Designing a minibinder against a DinB-like protein

The target is a DinB-like domain-containing protein from Bacteroidota.

Target sequence: MEIEKYQFLKEGMFHCLEPLTKKDEGIWGVMKPQEMVEHLADFFDVSSAKIHFDLAIPKEHLPRYKEFLYSDKPFRENTKAPTGVLGEKPMPLRIADLEAAKKKLERSVQDFFNYFNEHTGAQTLHPVFGMLTVHEWVLLHYKHVTHHLRQFKLWPATGYNE

Starting binder: GLEELKEMVEEFLNEILEKAEDEDLKEFIEEQKEALKKATTAEEMLQVFFDSADRTLDVGDPKLRDIADDYMYDIVIKPIMN

Co-folded model of the target and the binder:
Amino acid sequence: MEIEKYQFLKEGMFHCLEPLTKKDEGIWGVMKPQEMVEHLADFFDVSSAKIHFDLAIPKEHLPRYKEFLYSDKPFRENTKAPTGVLGEKPMPLRIADLEAAKKKLERSVQDFFNYFNEHTGAQTLHPVFGMLTVHEWVLLHYKHVTHHLRQFKLWPATGYNE
Amino acid sequence: GLEELKEMVEEFLNEILEKAEDEDLKEFIEEQKEALKKATTAEEMLQVFFDSADRTLDVGDPKLRDIADDYMYDIVIKPIMN
């Protein structure tokens, strides 16, 4: 079990986010700070089944994407991606400001853990990785959160340099 | 766009072909390059990618896995999640 990843998602990531302000810029990509925070919250809400996306890839390929998920390979930085070809459904900004967005993210993380505590053994749908257990979601959220923290020079935080 | 997708899938196929040692895989990848030339839709190009990545991963070569994982992220995971 990856206890440190659970603890990071519950607490550590919010310490990493504390110095983030609306003036900061990512070192790759085009996301602004609030867009990044709302983006993360949206995927925690997908994991707790509050937001639904249909499966975007043929189901016969899901085992290979699960293999990627179980690996330690991080999400790649500053890569090109083909846009508009997979039916992706971007979510618009809905929160008043960055600090409110950080609080929404805290709520979305709480909702994620509460959902799986209340529904022991449940799985919920990710559009690329398929039906995921809570542990698989933790692996995915860990890759996803640390990717965006690196994007804004917020990762690693104090004590994570090795 | 479709042209970027086609270029990225072709790049993947060329990298695998360059580094693969398994002759059955090489033959499969050459066939997929021909299929890619004929592909005109995102679905067709993605099918080439999905089939090629799966077959590449079946070989079990860590170097090829690293390449396939990179392109699985770039082509599929990133557009949906990031």
């Amino acid at each position: 079990m990856e206890i440190e990843k659970y603890q990071f998602l519950k607490e550590g990531m919010f310490h990493c986010l504390e110095p983030l302000t609306k003036k900061d810029e990512g070192i790759w990509g085009v996301m602004k700070p609030q867009e990044m925070v709302e983006h993360l919250a949206d995927f925690f809400d997908v994991s707790s089944a509050k937001i639904h996306f249909d499966l975007a890839i043929p189901k016969e390929h899901l085992p290979r994407y699960k293999e990627f998920l179980y690996s330690d390979k991080p999400f790649r930085e500053n890569t090109k991606a083909p846009t508009g070809v997979l039916g992706e459904k971007p979510m618009p900004l809905r929160i008043a400001d960055l600090e409110a967005a950080k609080k929404k993210l805290e709520r979305s993380v709480q909702d994620f853990f509460n959902y799986f505590n209340e529904h022991t053994g449940a799985q919920t749908l990710h559009p690329v990785f398929g039906m995921l257990t809570v542990h698989e979601w933790v692996l995915l959220h860990y890759k996803h959160v640390t990717h965006h923290l690196r994007q804004f020079k917020l990762w690693p935080a104090t004590g994570y340099n090795e | 766009g479709l042209e970027e997708l086609k270029e990225m899938v072709e790049e993947f196929l060329n990298e695998i072909l360059e580094k693969a040692e398994d002759e059955d895989l090489k033959e499969f990848i050459e066939e997929q390059k021909e299929a890619l030339k004929k592909a005109t839709t995102a679905e067709e190009m993605l099918q080439v990618f999905f089939d090629s990545a799966d077959r590449t991963l079946d070989v079990g070569d860590p170097k090829l896995r690293d390449i396939a994982d990179d392109y699985m992220y770039d082509i599929v995971i990133k557009p949906i999640m990031n």

Every structure and outcome here is a computed view of the interface, not a laboratory measurement.

How is affinity affected by changing the binder's D to E at position 74 and P to F at position 79? Predicted affinity falls sharply, so the starting design remains the parent sequence. In binder helix 4, D74 forms a salt bridge with target R76 and a hydrogen bond with target T79, while P79 rests against target A81, P82 and L86. The larger replacements may not fit, but the mutant cannot be placed reliably.

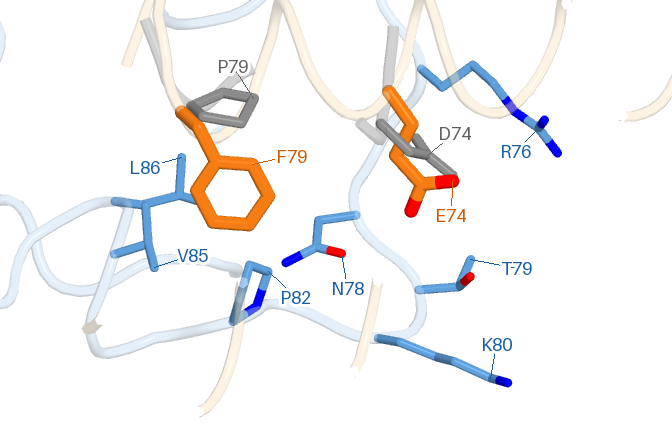
D to E at position 74 and P to F at position 79, with old side chains gray, new ones orange, and target residues including R76, T79 and P82 blue. Here and below, any dashes link polar atoms that lie close in one sampled model; only those that persist from model to model count as bonds in the text.

Good or bad for binding: D to P at position 70 with N to E at position 82? Neither, by prediction, and the parent sequence stays. Position 70 gives up salt bridges to target K73 and R76, while the binder's last residue trades target H144 and H148 for H147. A new salt bridge from binder D69 to target K73 may compensate.

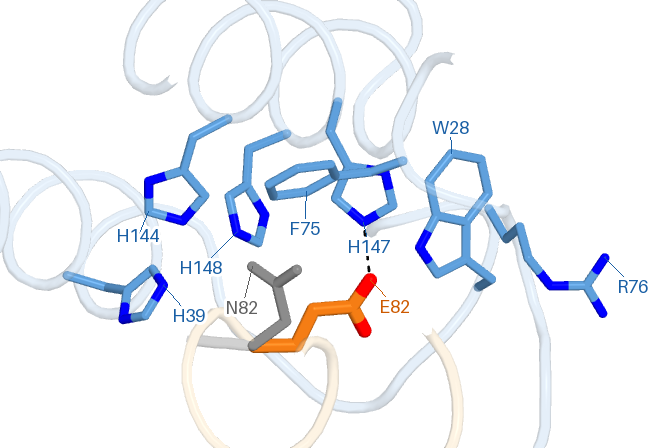
N to E at position 82, with target H144, H147 and H148.

Are D to E at position 54 and I to S at position 80 likely to harm binding? Yes, severe harm is predicted, and both are dropped. Binder D54, in helix 3, hydrogen-bonds to target H61, and binder I80 nestles against target L86, P127 and V128. No dependable complex emerges, but serine may be too small and polar for that hydrophobic patch.

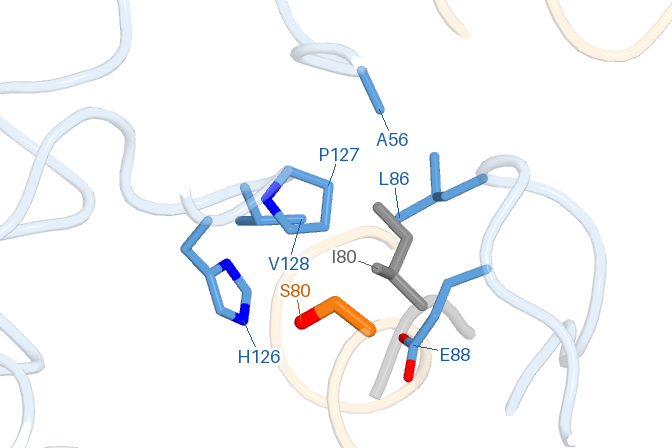
I to S at position 80, with target L86, P127 and V128.

What do M to K at position 8 and F to L at position 50 do to affinity? Predicted affinity increases, and this mutant becomes the parent sequence. In helix 1, methionine only leaned on target K80, A81 and P82, whereas lysine hydrogen-bonds to the K80 backbone. In helix 3, leucine keeps target I57 and H61 and exchanges P58 for Y65. Either the added bond or the altered packing could be responsible.

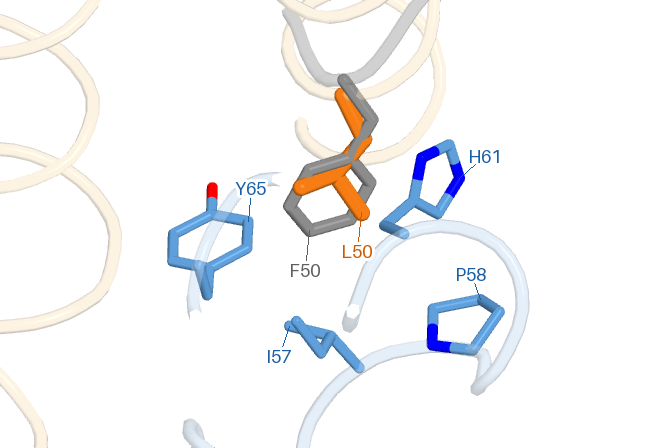
F to L at position 50, with target I57, P58, H61 and Y65.

Is E to L at position 4 with I to G at position 80 good or bad for binding? Very bad, the prediction says, and neither is kept. Binder L4 still meets target P82, but glycine, lacking a side chain, loses the packing against target A56, L86 and P127 and only grazes V128 and F43. Vacating that patch probably contributes, as may lost hydrogen bonds to target T79 and T83.

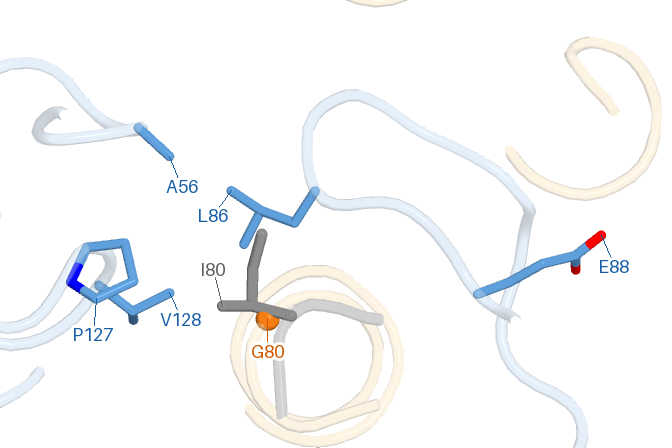
I to G at position 80, with target A56, L86, P127 and V128.

Should we expect harm from I to W at position 77 and N to T at position 82? Yes, modelled binding is far worse, so the parent sequence stands. Binder I77 sits among the rings of target Y65, F68, F75 and F129, where tryptophan may be too bulky. Threonine might also lose asparagine's hydrogen bonds to target H144 and H148, though the mutant's geometry is uncertain.

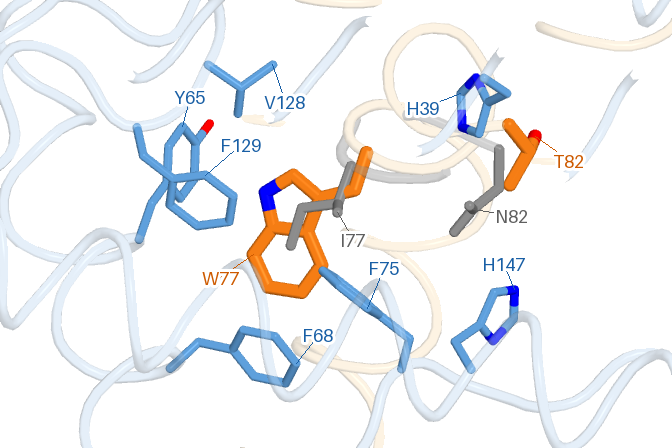
I to W at position 77 and N to T at position 82, with target Y65, F68, F75 and H147.

How does affinity respond to D to T at position 54 and M to S at position 72? It drops steeply in the prediction, and both edits are discarded. Threonine retains the hydrogen bond to target H61 without the packing, and serine touches target Y65 but no longer R64. Binder D66 also loses its salt bridge to target K73. The side chains may now cover this target helix too thinly.

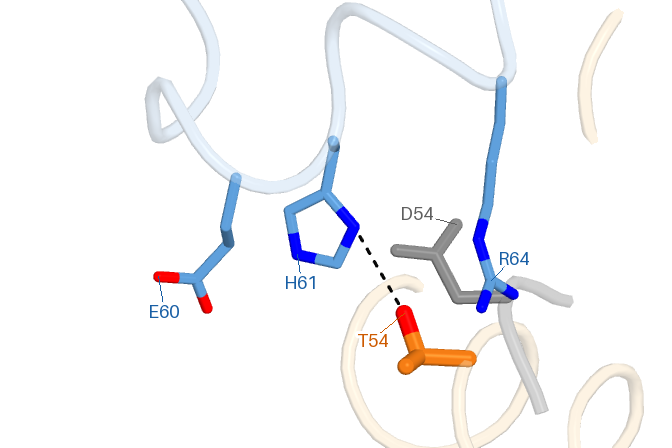
D to T at position 54, with target E60, H61 and R64.

Good or bad: F to Y at position 49 and V to R at position 76? Very bad for predicted binding, and neither carries forward. Binder F49 only brushes target Y65, whereas binder V76 lies against target Y65 and V128. A long, charged arginine in that largely nonpolar space is the likelier culprit, although there is no trustworthy structure to check.

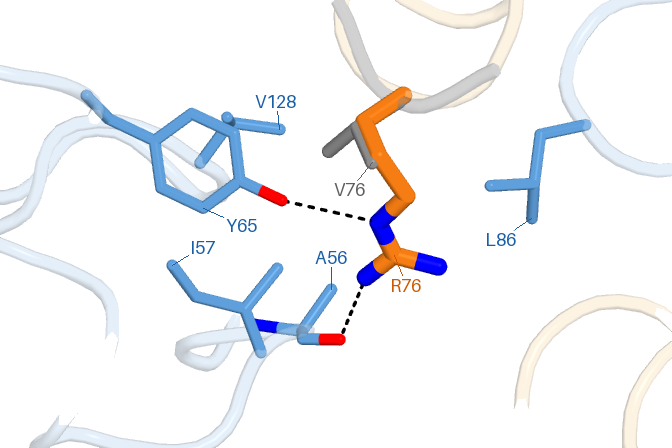
V to R at position 76, with target I57, Y65 and V128.

Would L to Y at position 2 and I to Y at position 80 hurt binding? No, they are predicted to be neutral, and the parent sequence is unchanged. Position 2 goes from grazing target V85 to having no steady contact. Binder Y80 keeps target A56, L86 and V128, swaps P127 for G87, and hydrogen-bonds to the L86 backbone. The patch seems to accept a ring that still covers it.

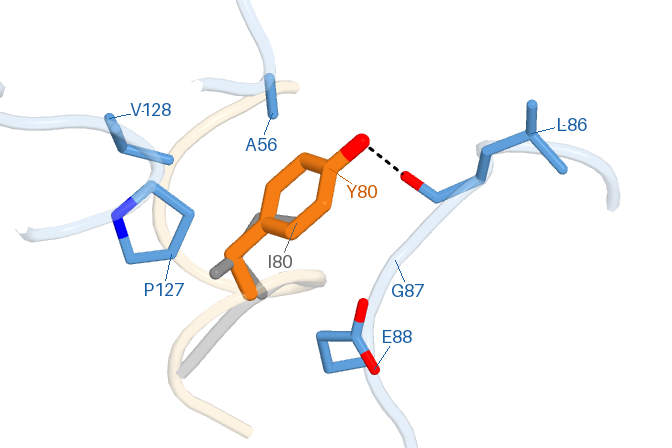
I to Y at position 80, with target A56, L86, G87 and V128.

What happens to affinity with D to N at position 54 and D to W at position 74? Computed affinity decreases greatly, and the mutant is set aside. Both edits remove negative charge, one beside target H61 and the other beside target R76. The new arrangement is unresolved, but tryptophan cannot form the salt bridge to R76, which may matter.

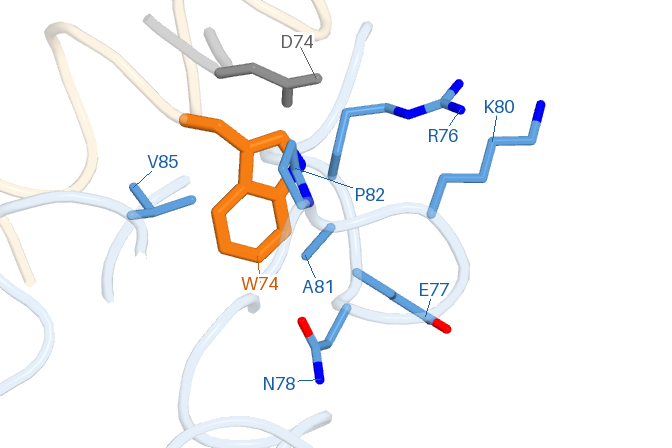
D to W at position 74, with target R76, N78 and K80.

Is it good or bad to combine E to F at position 4 with L to S at position 50? Predicted binding is much worse, so neither stays. Binder E4 touches target P82, and binder L50 covers target I57, H61 and Y65. Serine plausibly offers too little nonpolar surface where leucine and phenylalanine both fit, but this mutant finds no convincing placement.

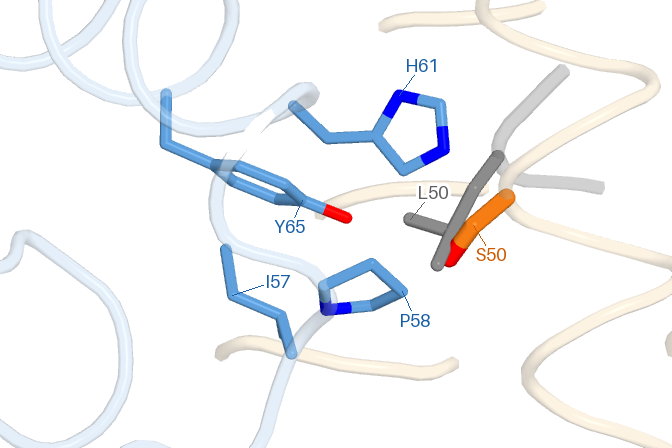
L to S at position 50, with target I57, H61 and Y65.

Are E to K at position 4 and D to E at position 66 likely to be harmful? Yes, a large loss is predicted, and both are rejected. Binder E66 preserves the salt bridge to target K73, but K4 has no lasting contact. Binder L5 leaves target P82, and binder G1 loses its backbone hydrogen bond to target T83, suggesting that the start of helix 1 loosens its hold.

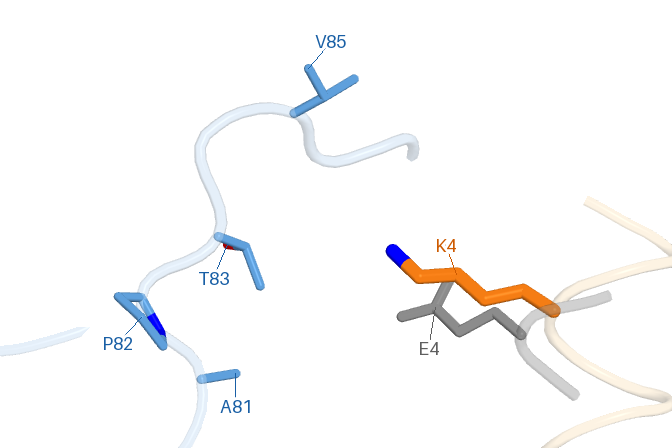
E to K at position 4, with target P82, T83 and V85.

What is the effect on affinity of D to F at position 58 and I to A at position 80? A large decrease is expected, and the parent sequence holds. Phenylalanine cannot replace aspartate's salt bridge to target R64, and alanine offers little to target L86, P127 and V128. Either could matter, and the modelled complex is too uncertain to say more.

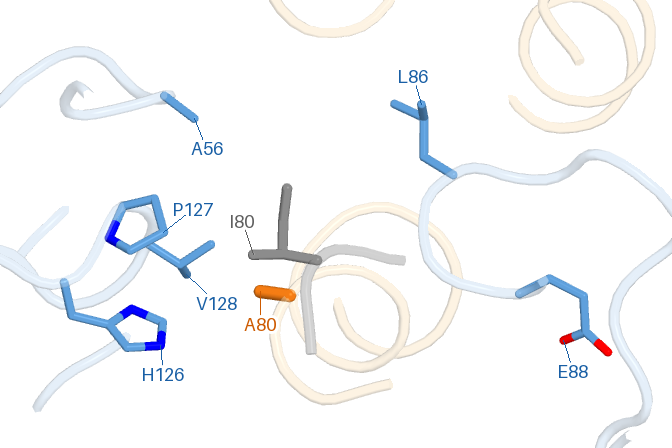
I to A at position 80, with target L86, P127 and V128.

Good or bad for binding: D to S at position 51 and Y to K at position 73? Very bad, as computed, and neither is adopted. Binder D51 hardly reaches target H61, but binder Y73 lies against target F68, F75 and R76. Lysine removes the ring and could be repelled by R76, an inference made without a reliable mutant structure.

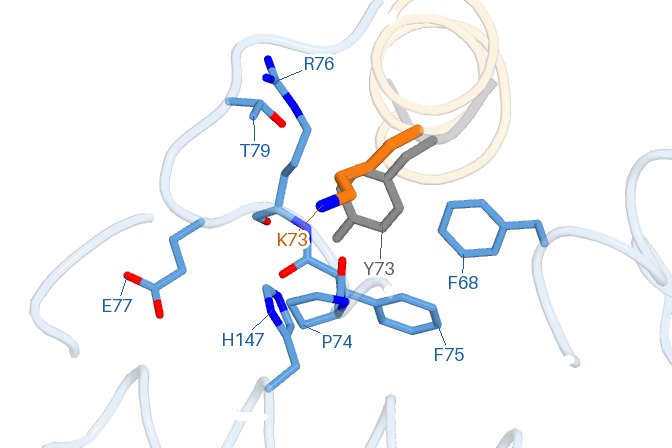
Y to K at position 73, laid onto the parent sequence's pose, with target F68, F75 and R76.

Is binding likely to suffer from Y to D at position 73 and V to W at position 76? Yes, heavily, according to the prediction, and the parent sequence remains. The ring facing target F68 and F75 is again removed, so aromatic packing may matter more there than either charge. Tryptophan could also crowd target Y65 and V128, but the mutant's contacts cannot be established.

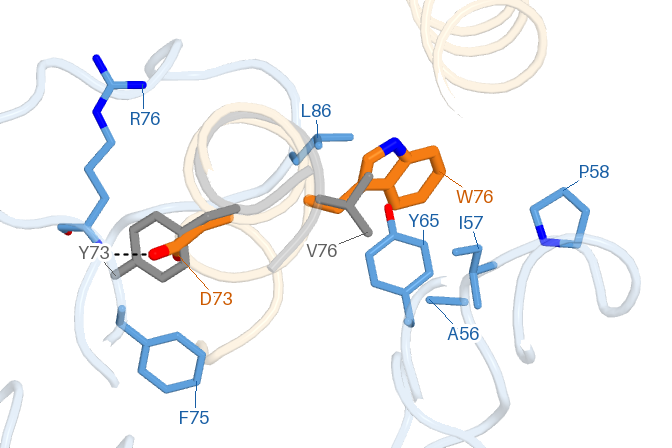
Y to D at position 73 and V to W at position 76, with target I57, Y65, F75 and R76.

How do D to F at position 69 and V to T at position 76 affect affinity? Predicted affinity increases, and both join the parent sequence. Phenylalanine keeps target F68 and K73 and adds E67. Threonine, about valine's size, exchanges target V128 for I57 and L86 and adds a hydrogen bond to its packing on target Y65. Nearby, binder D51 replaces D54 as the hydrogen-bond partner of target H61. Broader packing and the new hydroxyl may both help, but neither edit is tested alone.

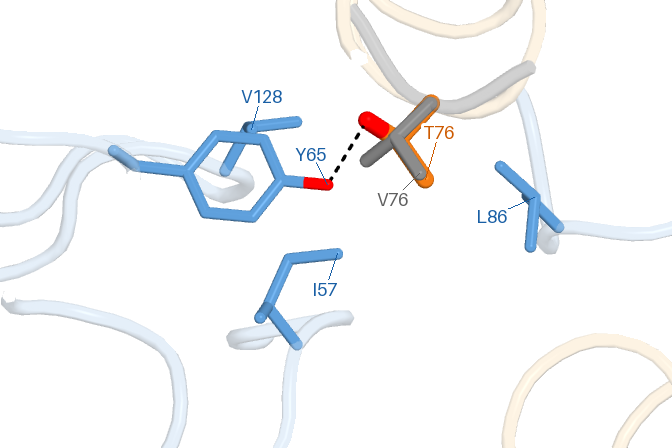
V to T at position 76, with target I57, Y65, L86 and V128.

The best design carries K8, L50, F69 and T76. It is predicted to bind far better than the start, with a confidently modelled interface.

Final binder: GLEELKEKVEEFLNEILEKAEDEDLKEFIEEQKEALKKATTAEEMLQVFLDSADRTLDVGDPKLRDIAFDYMYDITIKPIMN

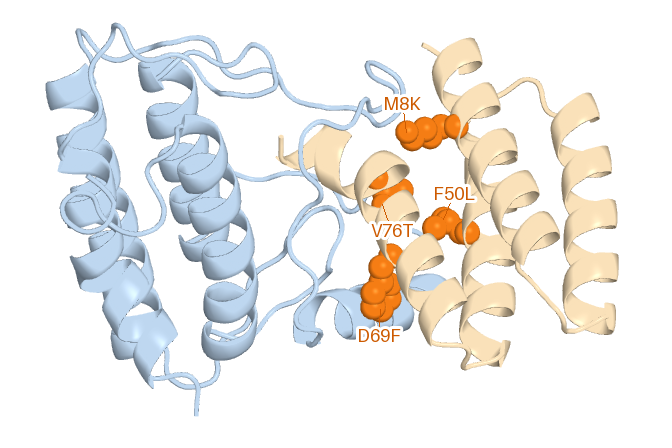
The final complex, with the target pale blue, the binder pale orange, and side chains that differ from the start as orange spheres.

So what does this target want? Since the edits come in pairs, preferences at single positions are inferences. The predictions favor an interface carried by binder helix 4, with aromatic side chains at 69 and 73, M72 against target R64 and Y65, and hydrophobic I77 and the unedited M81 among the target's rings. They favor a compact residue at 76, especially threonine, and enough bulk at 80, from isoleucine or tyrosine.

Around that core, they favor binder L50, E4 and K8, along with D54 beside target H61 and acidic residues at 58 and 74 facing target R64 and R76. They argue against small residues at binder positions 50, 72 and 80, bulky replacements at 74, 76, 77 and 79, and charge at 73.